Designing a nanobody against RNA 2',3'-cyclic phosphodiesterase

The target is RNA 2',3'-cyclic phosphodiesterase from unclassified Lentisphaerota.

Target sequence: MNRSDPKLRLFIALEIPSELKKAITQYEKEIPYWRFCRELHLTMRFIGDTPAGKLDSLLDGFENGLREPRKVRFTPVGYGFNPSEKRAGSLCLKMQCSHAMQELKDKVDDIVLNALGLPKETRSFQPHITLIRFRKPPNPLDLSRLKKWGDAFPKLPEPFASKIILFQSELTRDGAVHTALSEQELDYL

Starting nanobody (both chains numbered sequentially): QVQLQESGGGLVQPGGSLRLSCAASGSISSLSIVGWYRQAPGKQRELVAAIFGTGSTIYADSVKGRFTISRDNAKNTVYLQMNSLKPEDTAVYYCTARPRGQLSTYWGQGTQVTVSS

This is the structural model for those sequences.
Amino acid sequence: MNRSDPKLRLFIALEIPSELKKAITQYEKEIPYWRFCRELHLTMRFIGDTPAGKLDSLLDGFENGLREPRKVRFTPVGYGFNPSEKRAGSLCLKMQCSHAMQELKDKVDDIVLNALGLPKETRSFQPHITLIRFRKPPNPLDLSRLKKWGDAFPKLPEPFASKIILFQSELTRDGAVHTALSEQELDYL
Amino acid sequence: QVQLQESGGGLVQPGGSLRLSCAASGSISSLSIVGWYRQAPGKQRELVAAIFGTGSTIYADSVKGRFTISRDNAKNTVYLQMNSLKPEDTAVYYCTARPRGQLSTYWGQGTQVTVSS
Repeated sequence: MNRSDPKLRLFIALEIPSELKKAITQYEKEIPYWRFCRELHLTMRFIGDTPAGKLDSLLDGFENGLREPRKVRFTPVGYGFNPSEKRAGSLCLKMQCSHAMQELKDKVDDIVLNALGLPKETRSFQPHITLIRFRKPPNPLDLSRLKKWGDAFPKLPEPFASKIILFQSELTRDGAVHTALSEQELDYL
Repeated sequence: QVQLQESGGGLVQPGGSLRLSCAASGSISSLSIVGWYRQAPGKQRELVAAIFGTGSTIYADSVKGRFTISRDNAKNTVYLQMNSLKPEDTAVYYCTARPRGQLSTYWGQGTQVTVSS
């Protein structure tokens, strides 16, 4: 491995379909003080710093390893805080981890293992869409307002996932910026 | 199989500019990644810049802000615009490409860039 190879911070995520994205952003207007994430996604696998020399094998696995998956539906189940309410780093919309969602996660983990030698993640997969990233945990009043907003959970659309993306993440002074390196349409059976 | 032909190399003074071209056989829209590597005498090949099928680009730290990779799908050509050239940029520059869904990386024969007063 050449030590001078640039390193890319990578992750694999599902694109959020426009009808779900629109419904989420409409509900967010009820709490206008908060700065919501502009780019919504559902992370399937965080990869992290990857040497550019490994990109060929990762692209091969990503572009060939996700043939004809079982249909994956976005099914929102509620709002929550990660890692916890007490130590809230983010507000997220939680998704049901259906059999099809878990199956796609397993395929993604296999691709990453085969291409990069990174073992399967040991924590259980908890699919979610991050809506707000906090610099520090919200004060108790703000926390209470966010909980009230989240507990009034509206009915949201449940579209099928249509695209999975290999992203590069770069931290800028204005926050993280994600750029797509490869996109794969999910061609269902 | 992809064939790659580099052009645009030559002798240039420090601070000067060159534009390298890489002409590909077949459509470059079917390529997952196209890259430029360079190799100076006695040194290992190193990545200079790459452009992905999505249009996203990456650069080696040594060339950021000075070099720009771009593509023209109609001409099946990828370009490396090299500005503010330094003697340490002297090398043979190779175009590389990987077709979408394939592991194989194809290499051109290289074009010499010499930065000298």

All structures and binding changes here are computed predictions, not laboratory measurements.

1. The binder's Ser56 (CDR2) hydrogen-bonds to the target's Ala180 backbone, while its Arg98 (CDR3) lies against Leu59 and forms salt bridges with Asp56 and Glu63. Is it true that S56Q/R98Q would leave binding unaffected? Result: No, predicted binding drops sharply, and the starting design remains the parent. No reliable pose emerges, but losing a positive charge beside two carboxylates is a plausible cause.

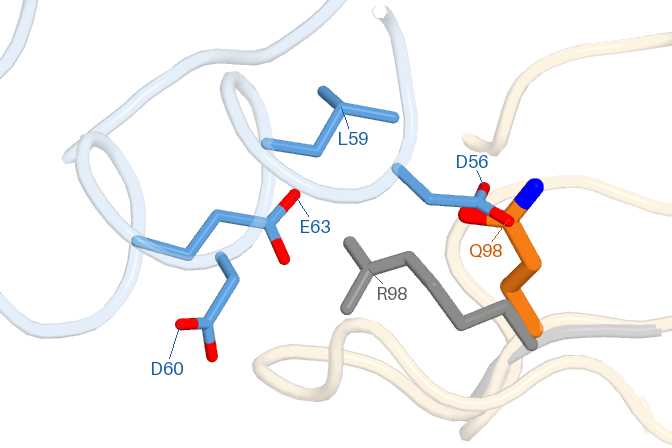
R98Q overlaid on the parent's pose, with the old side chain gray, the new one orange, and target Asp56, Leu59, Asp60 and Glu63 blue. Each close-up shows one of several predicted models, with close polar atoms joined by dashes; the description keeps to bonds found in a majority of the models.

2. The binder's Ser32 (CDR1) hydrogen-bonds to target Glu63, and its Ile58 (CDR2) rests on target Leu8. Does S32P/I58L make the association less stable? Result: Yes, it is predicted to be far less stable, so the parent stays. The mutant cannot be placed confidently. Proline may distort CDR1, or leucine's different branching may fit poorly.

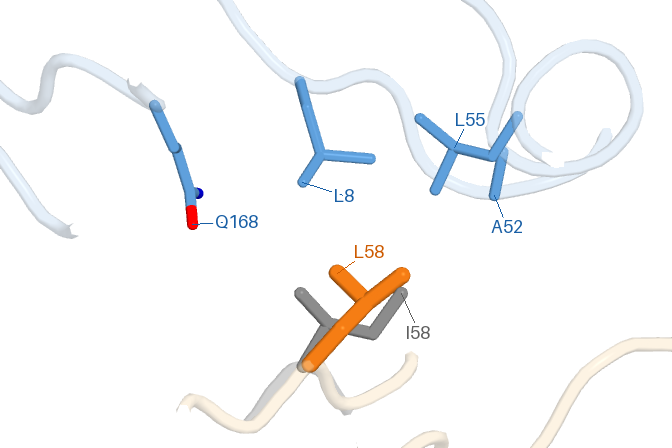
I58L with target Leu8, Ala52, Leu55 and Gln168.

3. Binder Ser32 bonds to target Glu63, while binder Tyr59 (CDR2) only grazes target Pro6. If you tried S32N/Y59I, what would you anticipate? Result: A decline in predicted binding, and neither mutation is kept. The pose is too uncertain for contacts to explain why.

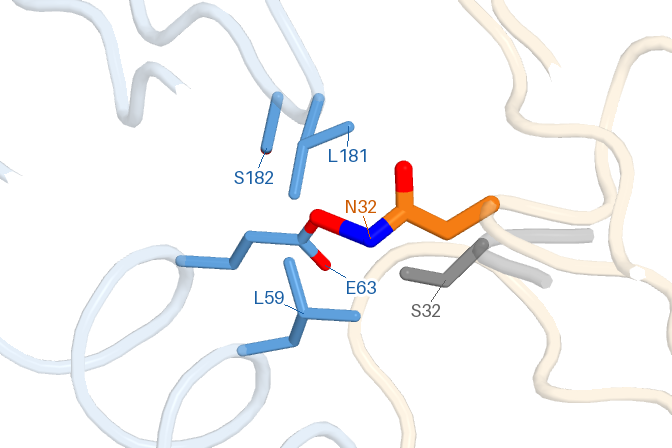
S32N with target Leu59, Glu63, Leu181 and Ser182.

4. Binder Leu103 (CDR3) sits against Ser57 and Asp60 of the target. Would L103K leave binding unaffected? Result: No, predicted binding rises, and this mutant becomes the parent. Lys103 still meets Asp60, binder Arg98 gains a salt bridge to that aspartate, and binder Arg100 gains a hydrogen bond to target Ser182. Lysine probably suits this acidic helix better than leucine does.

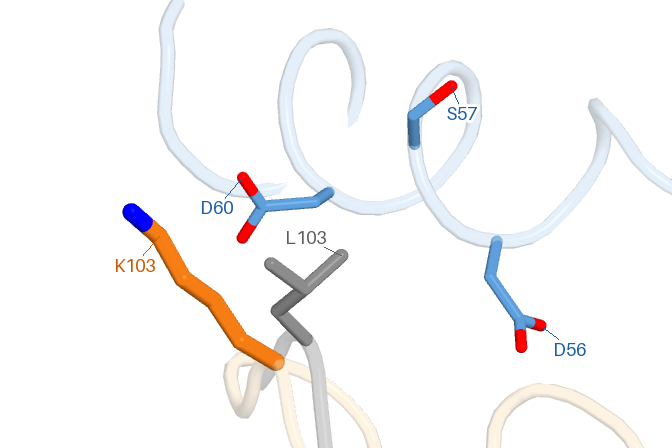
L103K with target Asp56, Ser57 and Asp60.

5. Binder Arg100 (CDR3) forms a salt bridge with target Glu63 and hydrogen bonds with Ser182, Gln184 and the Glu183 backbone. Does R100G destabilize the association? Result: Yes, modelled stability falls, and the parent stands. Glycine barely reaches Glu63, and binder Glu46 and Thr54 lose contacts with target Ser4 and Leu181, respectively. A large side chain may be needed between the target's helix and strand.

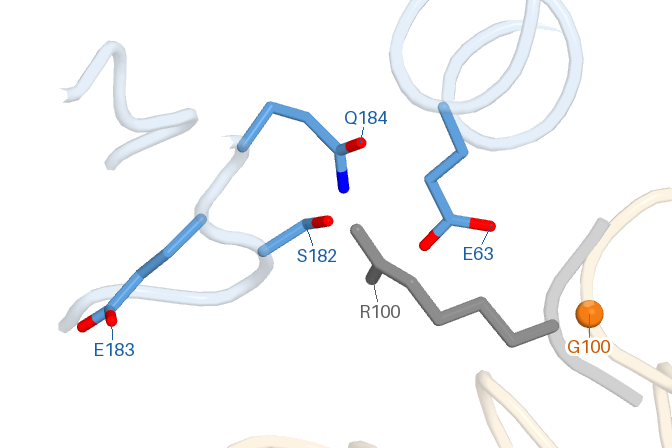
R100G with target Glu63, Ser182, Glu183 and Gln184.

6. Binder Ser56 bonds to the target's Ala180 backbone, and binder Gly101 (CDR3) brushes target Glu63 and Asn64. What would you expect from S56G/G101R? Result: A predicted improvement, and both mutations carry forward. Arg101 lies against target Glu63 and Arg67, bonding to Glu63 through its backbone. Gly56 gives up the serine's bond, and binder Arg100 loses its salt bridge and its bond to target Ser182. Either the new packing or extra room at position 56 could outweigh these losses.

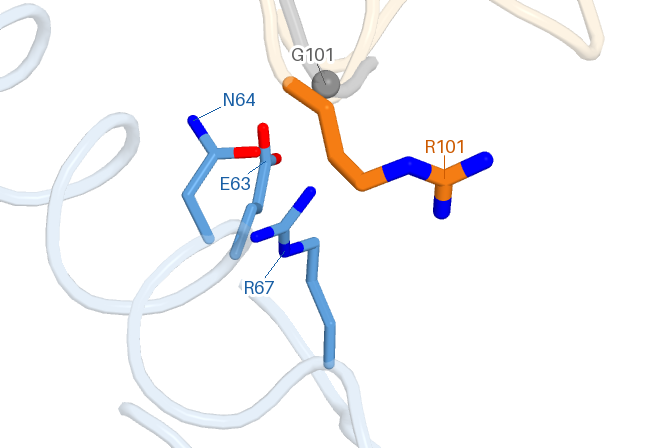
G101R with target Glu63, Asn64 and Arg67.

7. Binder Ile33 (CDR1) touches target Leu59, while binder Thr54 (CDR2) lines the target strand from Ala180 to Glu183 and bonds to its backbone. Is it true that I33A/T54S would leave binding unchanged? Result: No, predicted binding falls steeply, so the parent is retained. Ala33 has no lasting contact. Ser54 bonds to the Ala180 and Leu181 backbones but packs against Ala180 alone. Lost nonpolar contact at either site probably outweighs the added bond.

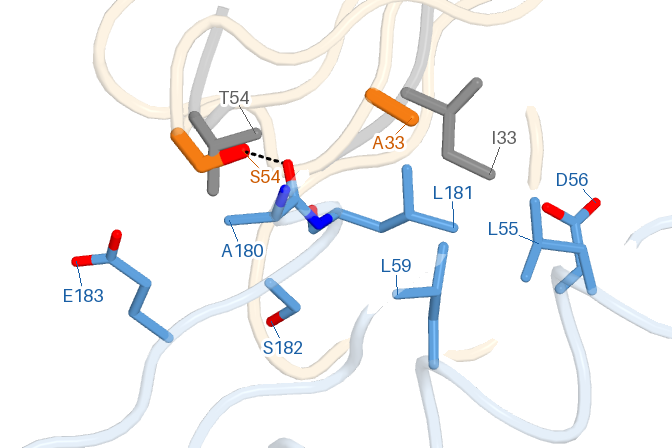
I33A/T54S with target Leu59 and Ala180 through Glu183.

8. Binder Ile33 rests on target Leu59, whereas binder Ser104 (CDR3) has no consistent target partner. Does I33M/S104N make the association less stable? Result: No, it is predicted to become more stable, giving a new parent. Met33 still meets Leu59, and Asn104 remains unengaged. Flexible methionine might fit better, but the contacts do not explain the gain.

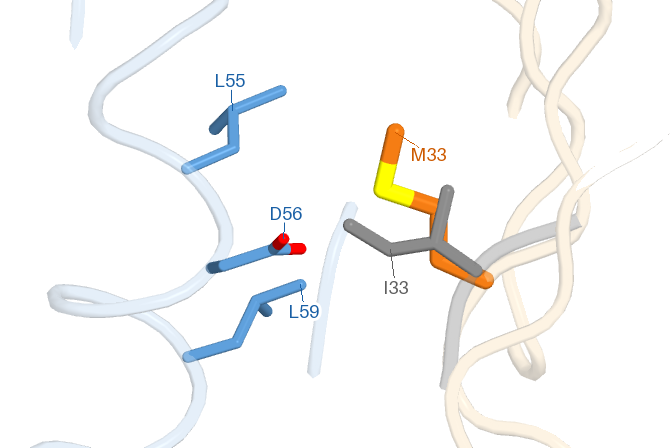
I33M with target Leu55, Asp56 and Leu59.

9. Binder Pro99 (CDR3) makes no persistent target contact, while binder Arg101 bonds to target Glu63 and Gln184 near the like-charged Arg67. If you tried P99G/R101G, what would you anticipate? Result: Essentially no predicted change, and the parent stays. Gly99 skims Glu63, Gly101 bonds through its backbone to Glu63 and Asn64, and binder Arg100 regains contacts with target Glu63 and Ser182. These may compensate for the missing side chain.

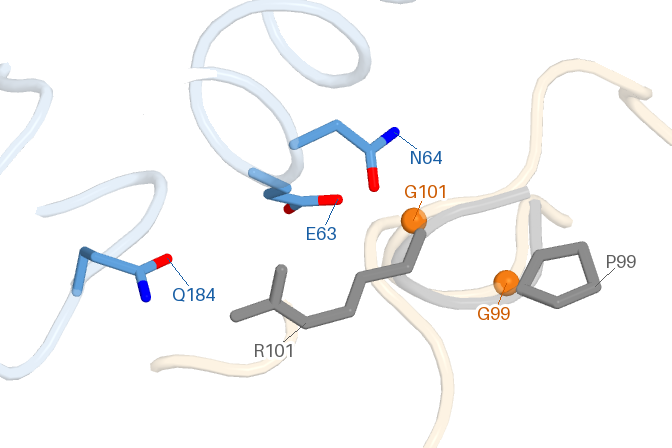
P99G/R101G with target Glu63, Asn64 and Gln184.

10. Binder Phe52 (CDR2) nestles among target Leu55, Leu59 and Leu181, and binder Gly56 grazes target Thr179 and Ala180. Would F52V/G56R leave binding unaffected? Result: No, computed binding drops greatly, and the mutant is discarded. Val52 reaches only Leu181. Arg56 bonds to target Gln168 and pairs with Glu170, but binder Lys64 loses its own bridge to Glu170. Trading salt bridges probably cannot repay the lost aromatic packing.

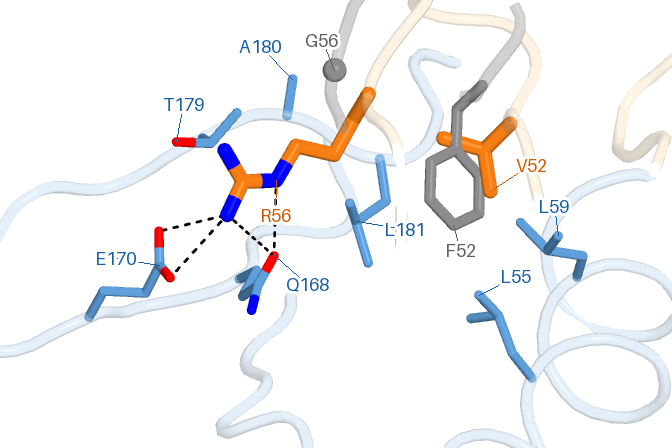
F52V/G56R with target Leu55, Leu59, Gln168, Glu170 and Leu181.

11. Binder Thr54 lies along the target strand, bonded to the Ala180 backbone. Does T54D destabilize the association? Result: Yes, severely in the prediction, so threonine stays. No dependable pose is found. Aspartate lacks threonine's methyl and hydroxyl groups, and its charge may be unwelcome near target Glu183.

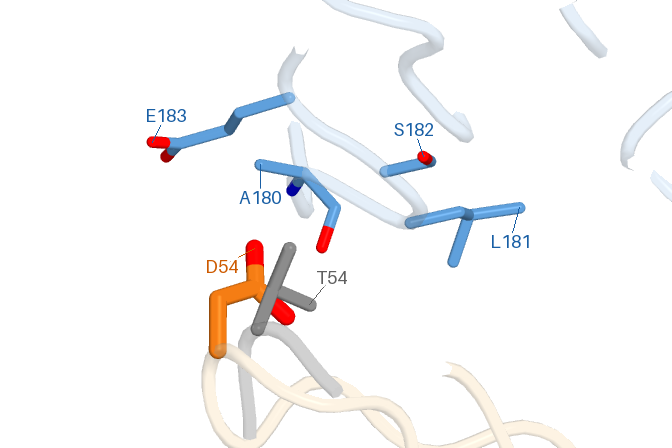
T54D with target Ala180, Leu181, Ser182 and Glu183.

12. Binder Ser32 now only brushes target Leu59 and Glu63, while binder Thr105 (CDR3) hydrogen-bonds to target Asp56. What would you expect from S32T/T105E? Result: A large predicted decline, leaving the parent in place. Thr32 packs against Leu59 and bonds to Glu63, but Glu105 puts negative charge beside Asp56. Binder Met33 loses Leu59, and binder Arg98 swaps its bridge from target Asp60 to Asp56. Repulsion is a likely contributor, though neither mutation is isolated.

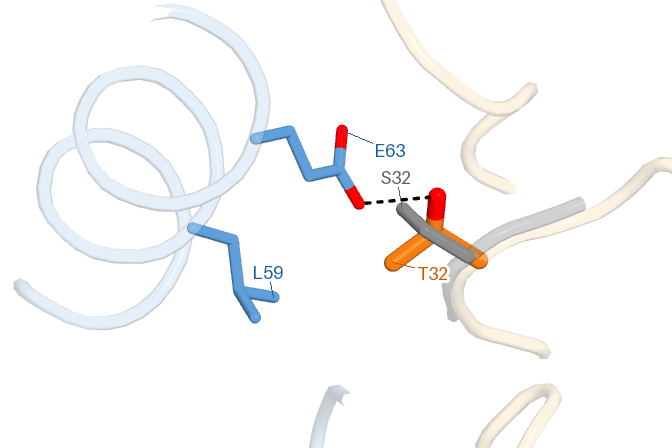
S32T with target Leu59 and Glu63.

13. Binder Gly56 lightly touches target Thr179 and Ala180, and binder Gln102 (CDR3) skims target Asp60. Is it true that G56F/Q102R would leave binding unaffected? Result: No, predicted binding is much weaker, and neither mutation is kept. Phe56 presses on target Gln168, Thr179 and Leu181, while Arg102 hardly engages. Binder Thr54 loses part of its strand packing and binder Lys64 its salt bridge, suggesting that bulk at position 56 displaces nearby contacts.

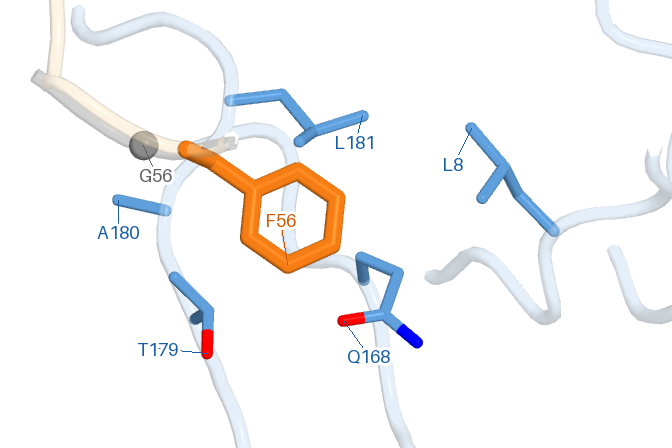
G56F with target Gln168, Thr179, Ala180 and Leu181.

14. Binder Ser32 grazes target Leu59 and Glu63, and binder Thr54 covers target Ala180 through Glu183. Does S32G/T54N make the association less stable? Result: Yes, modelled stability falls sharply, so the parent stands. Asn54 keeps the backbone bond but loses the packing, Gly32 disengages, and binder Met33 loses Leu59. The hydrogen bond alone seems insufficient at position 54, although Gly32 may share the blame.

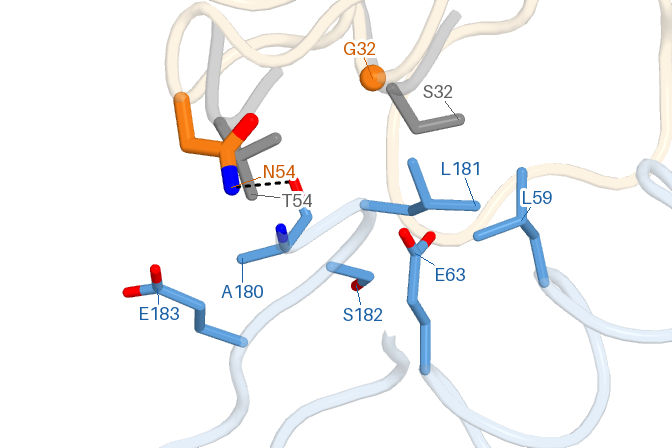
S32G/T54N with target Leu59, Glu63 and Ala180 through Glu183.

15. Binder Arg100 bonds to target Glu183 and Gln184, and binder Arg101 to target Glu63 and Gln184. If you tried R100Y/R101G, what would you anticipate? Result: About the same predicted binding, and the parent is retained. Tyr100 leans on Glu63, while the Gly101 backbone bonds to target Glu63 and Asn64. Aromatic packing and backbone bonds apparently stand in for the arginines.

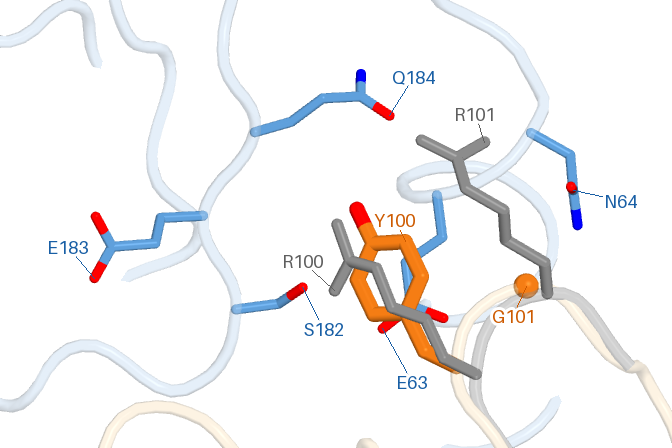
R100Y/R101G with target Glu63, Asn64, Glu183 and Gln184.

16. Binder Ser32 barely reaches target Leu59 and Glu63, while binder Arg98 lies across target Asp56 and Leu59 and bridges to Asp60 and Glu63. Would S32V/R98Y leave binding unchanged? Result: No, predicted binding drops steeply, and the mutant is set aside. Val32 meets Leu59 and Glu63, but Tyr98 keeps only Leu59, and binder Arg100 and Arg101 lose hydrogen bonds. Nonpolar contact probably cannot replace the salt bridges.

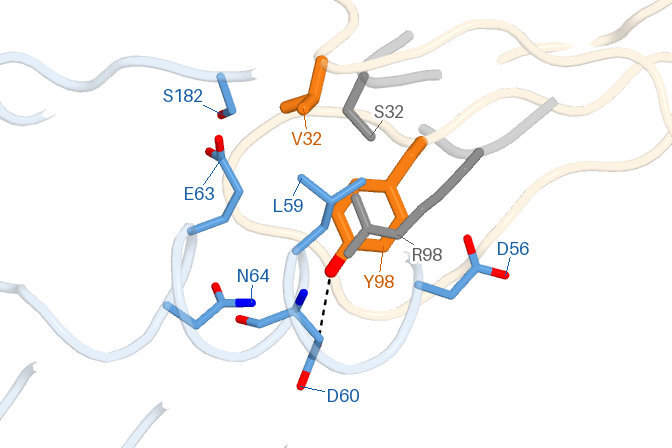
S32V/R98Y with target Asp56, Leu59, Asp60 and Glu63.

The best design is mutant 8, which carries I33M/S56G/G101R/L103K/S104N. It has a confidently modelled interface and is predicted to bind far better than the starting nanobody.

Final sequence: QVQLQESGGGLVQPGGSLRLSCAASGSISSLSMVGWYRQAPGKQRELVAAIFGTGGTIYADSVKGRFTISRDNAKNTVYLQMNSLKPEDTAVYYCTARPRRQKNTYWGQGTQVTVSS

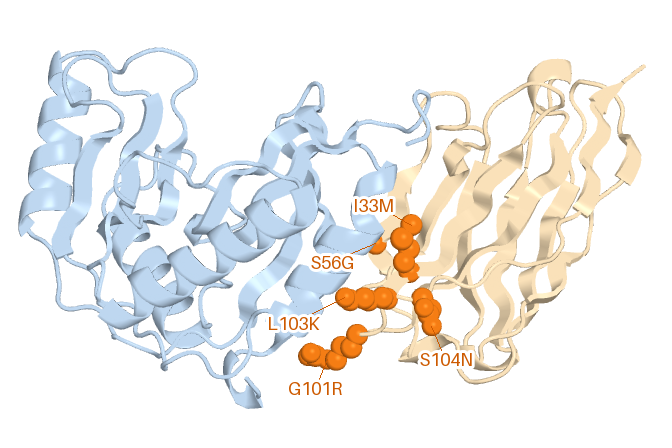
The final complex, with the target pale blue, the binder pale orange and the mutated side chains as orange spheres.

What does this target want from a binder? Along its acidic helix, the predictions favor positive charge at binder positions 98 and 103 and a neutral hydrogen-bond donor at 105. Its leucine patch appears to suit an aromatic ring at binder position 52 and a sizeable hydrophobic residue at 33. Beside its strand, they favor threonine at 54, which both bonds and packs, and a small residue at 56. In the binder's CDR3, position 100 seems to need bulk more than charge, while 101 can work through its backbone. Binder Glu46, Leu47, Ile58 and Lys64 add contacts with target Ser4, Pro6, Leu8 and Glu170, respectively.

The predictions disfavor acidic residues at binder positions 54 and 105, bulk at 56, smaller side chains at 33 and 52, and replacing Arg98. Every mutant that replaces binder Ser32 also fares worse. Only L103K, R100G and T54D are tested alone, so the other preferences are inferred from paired mutations.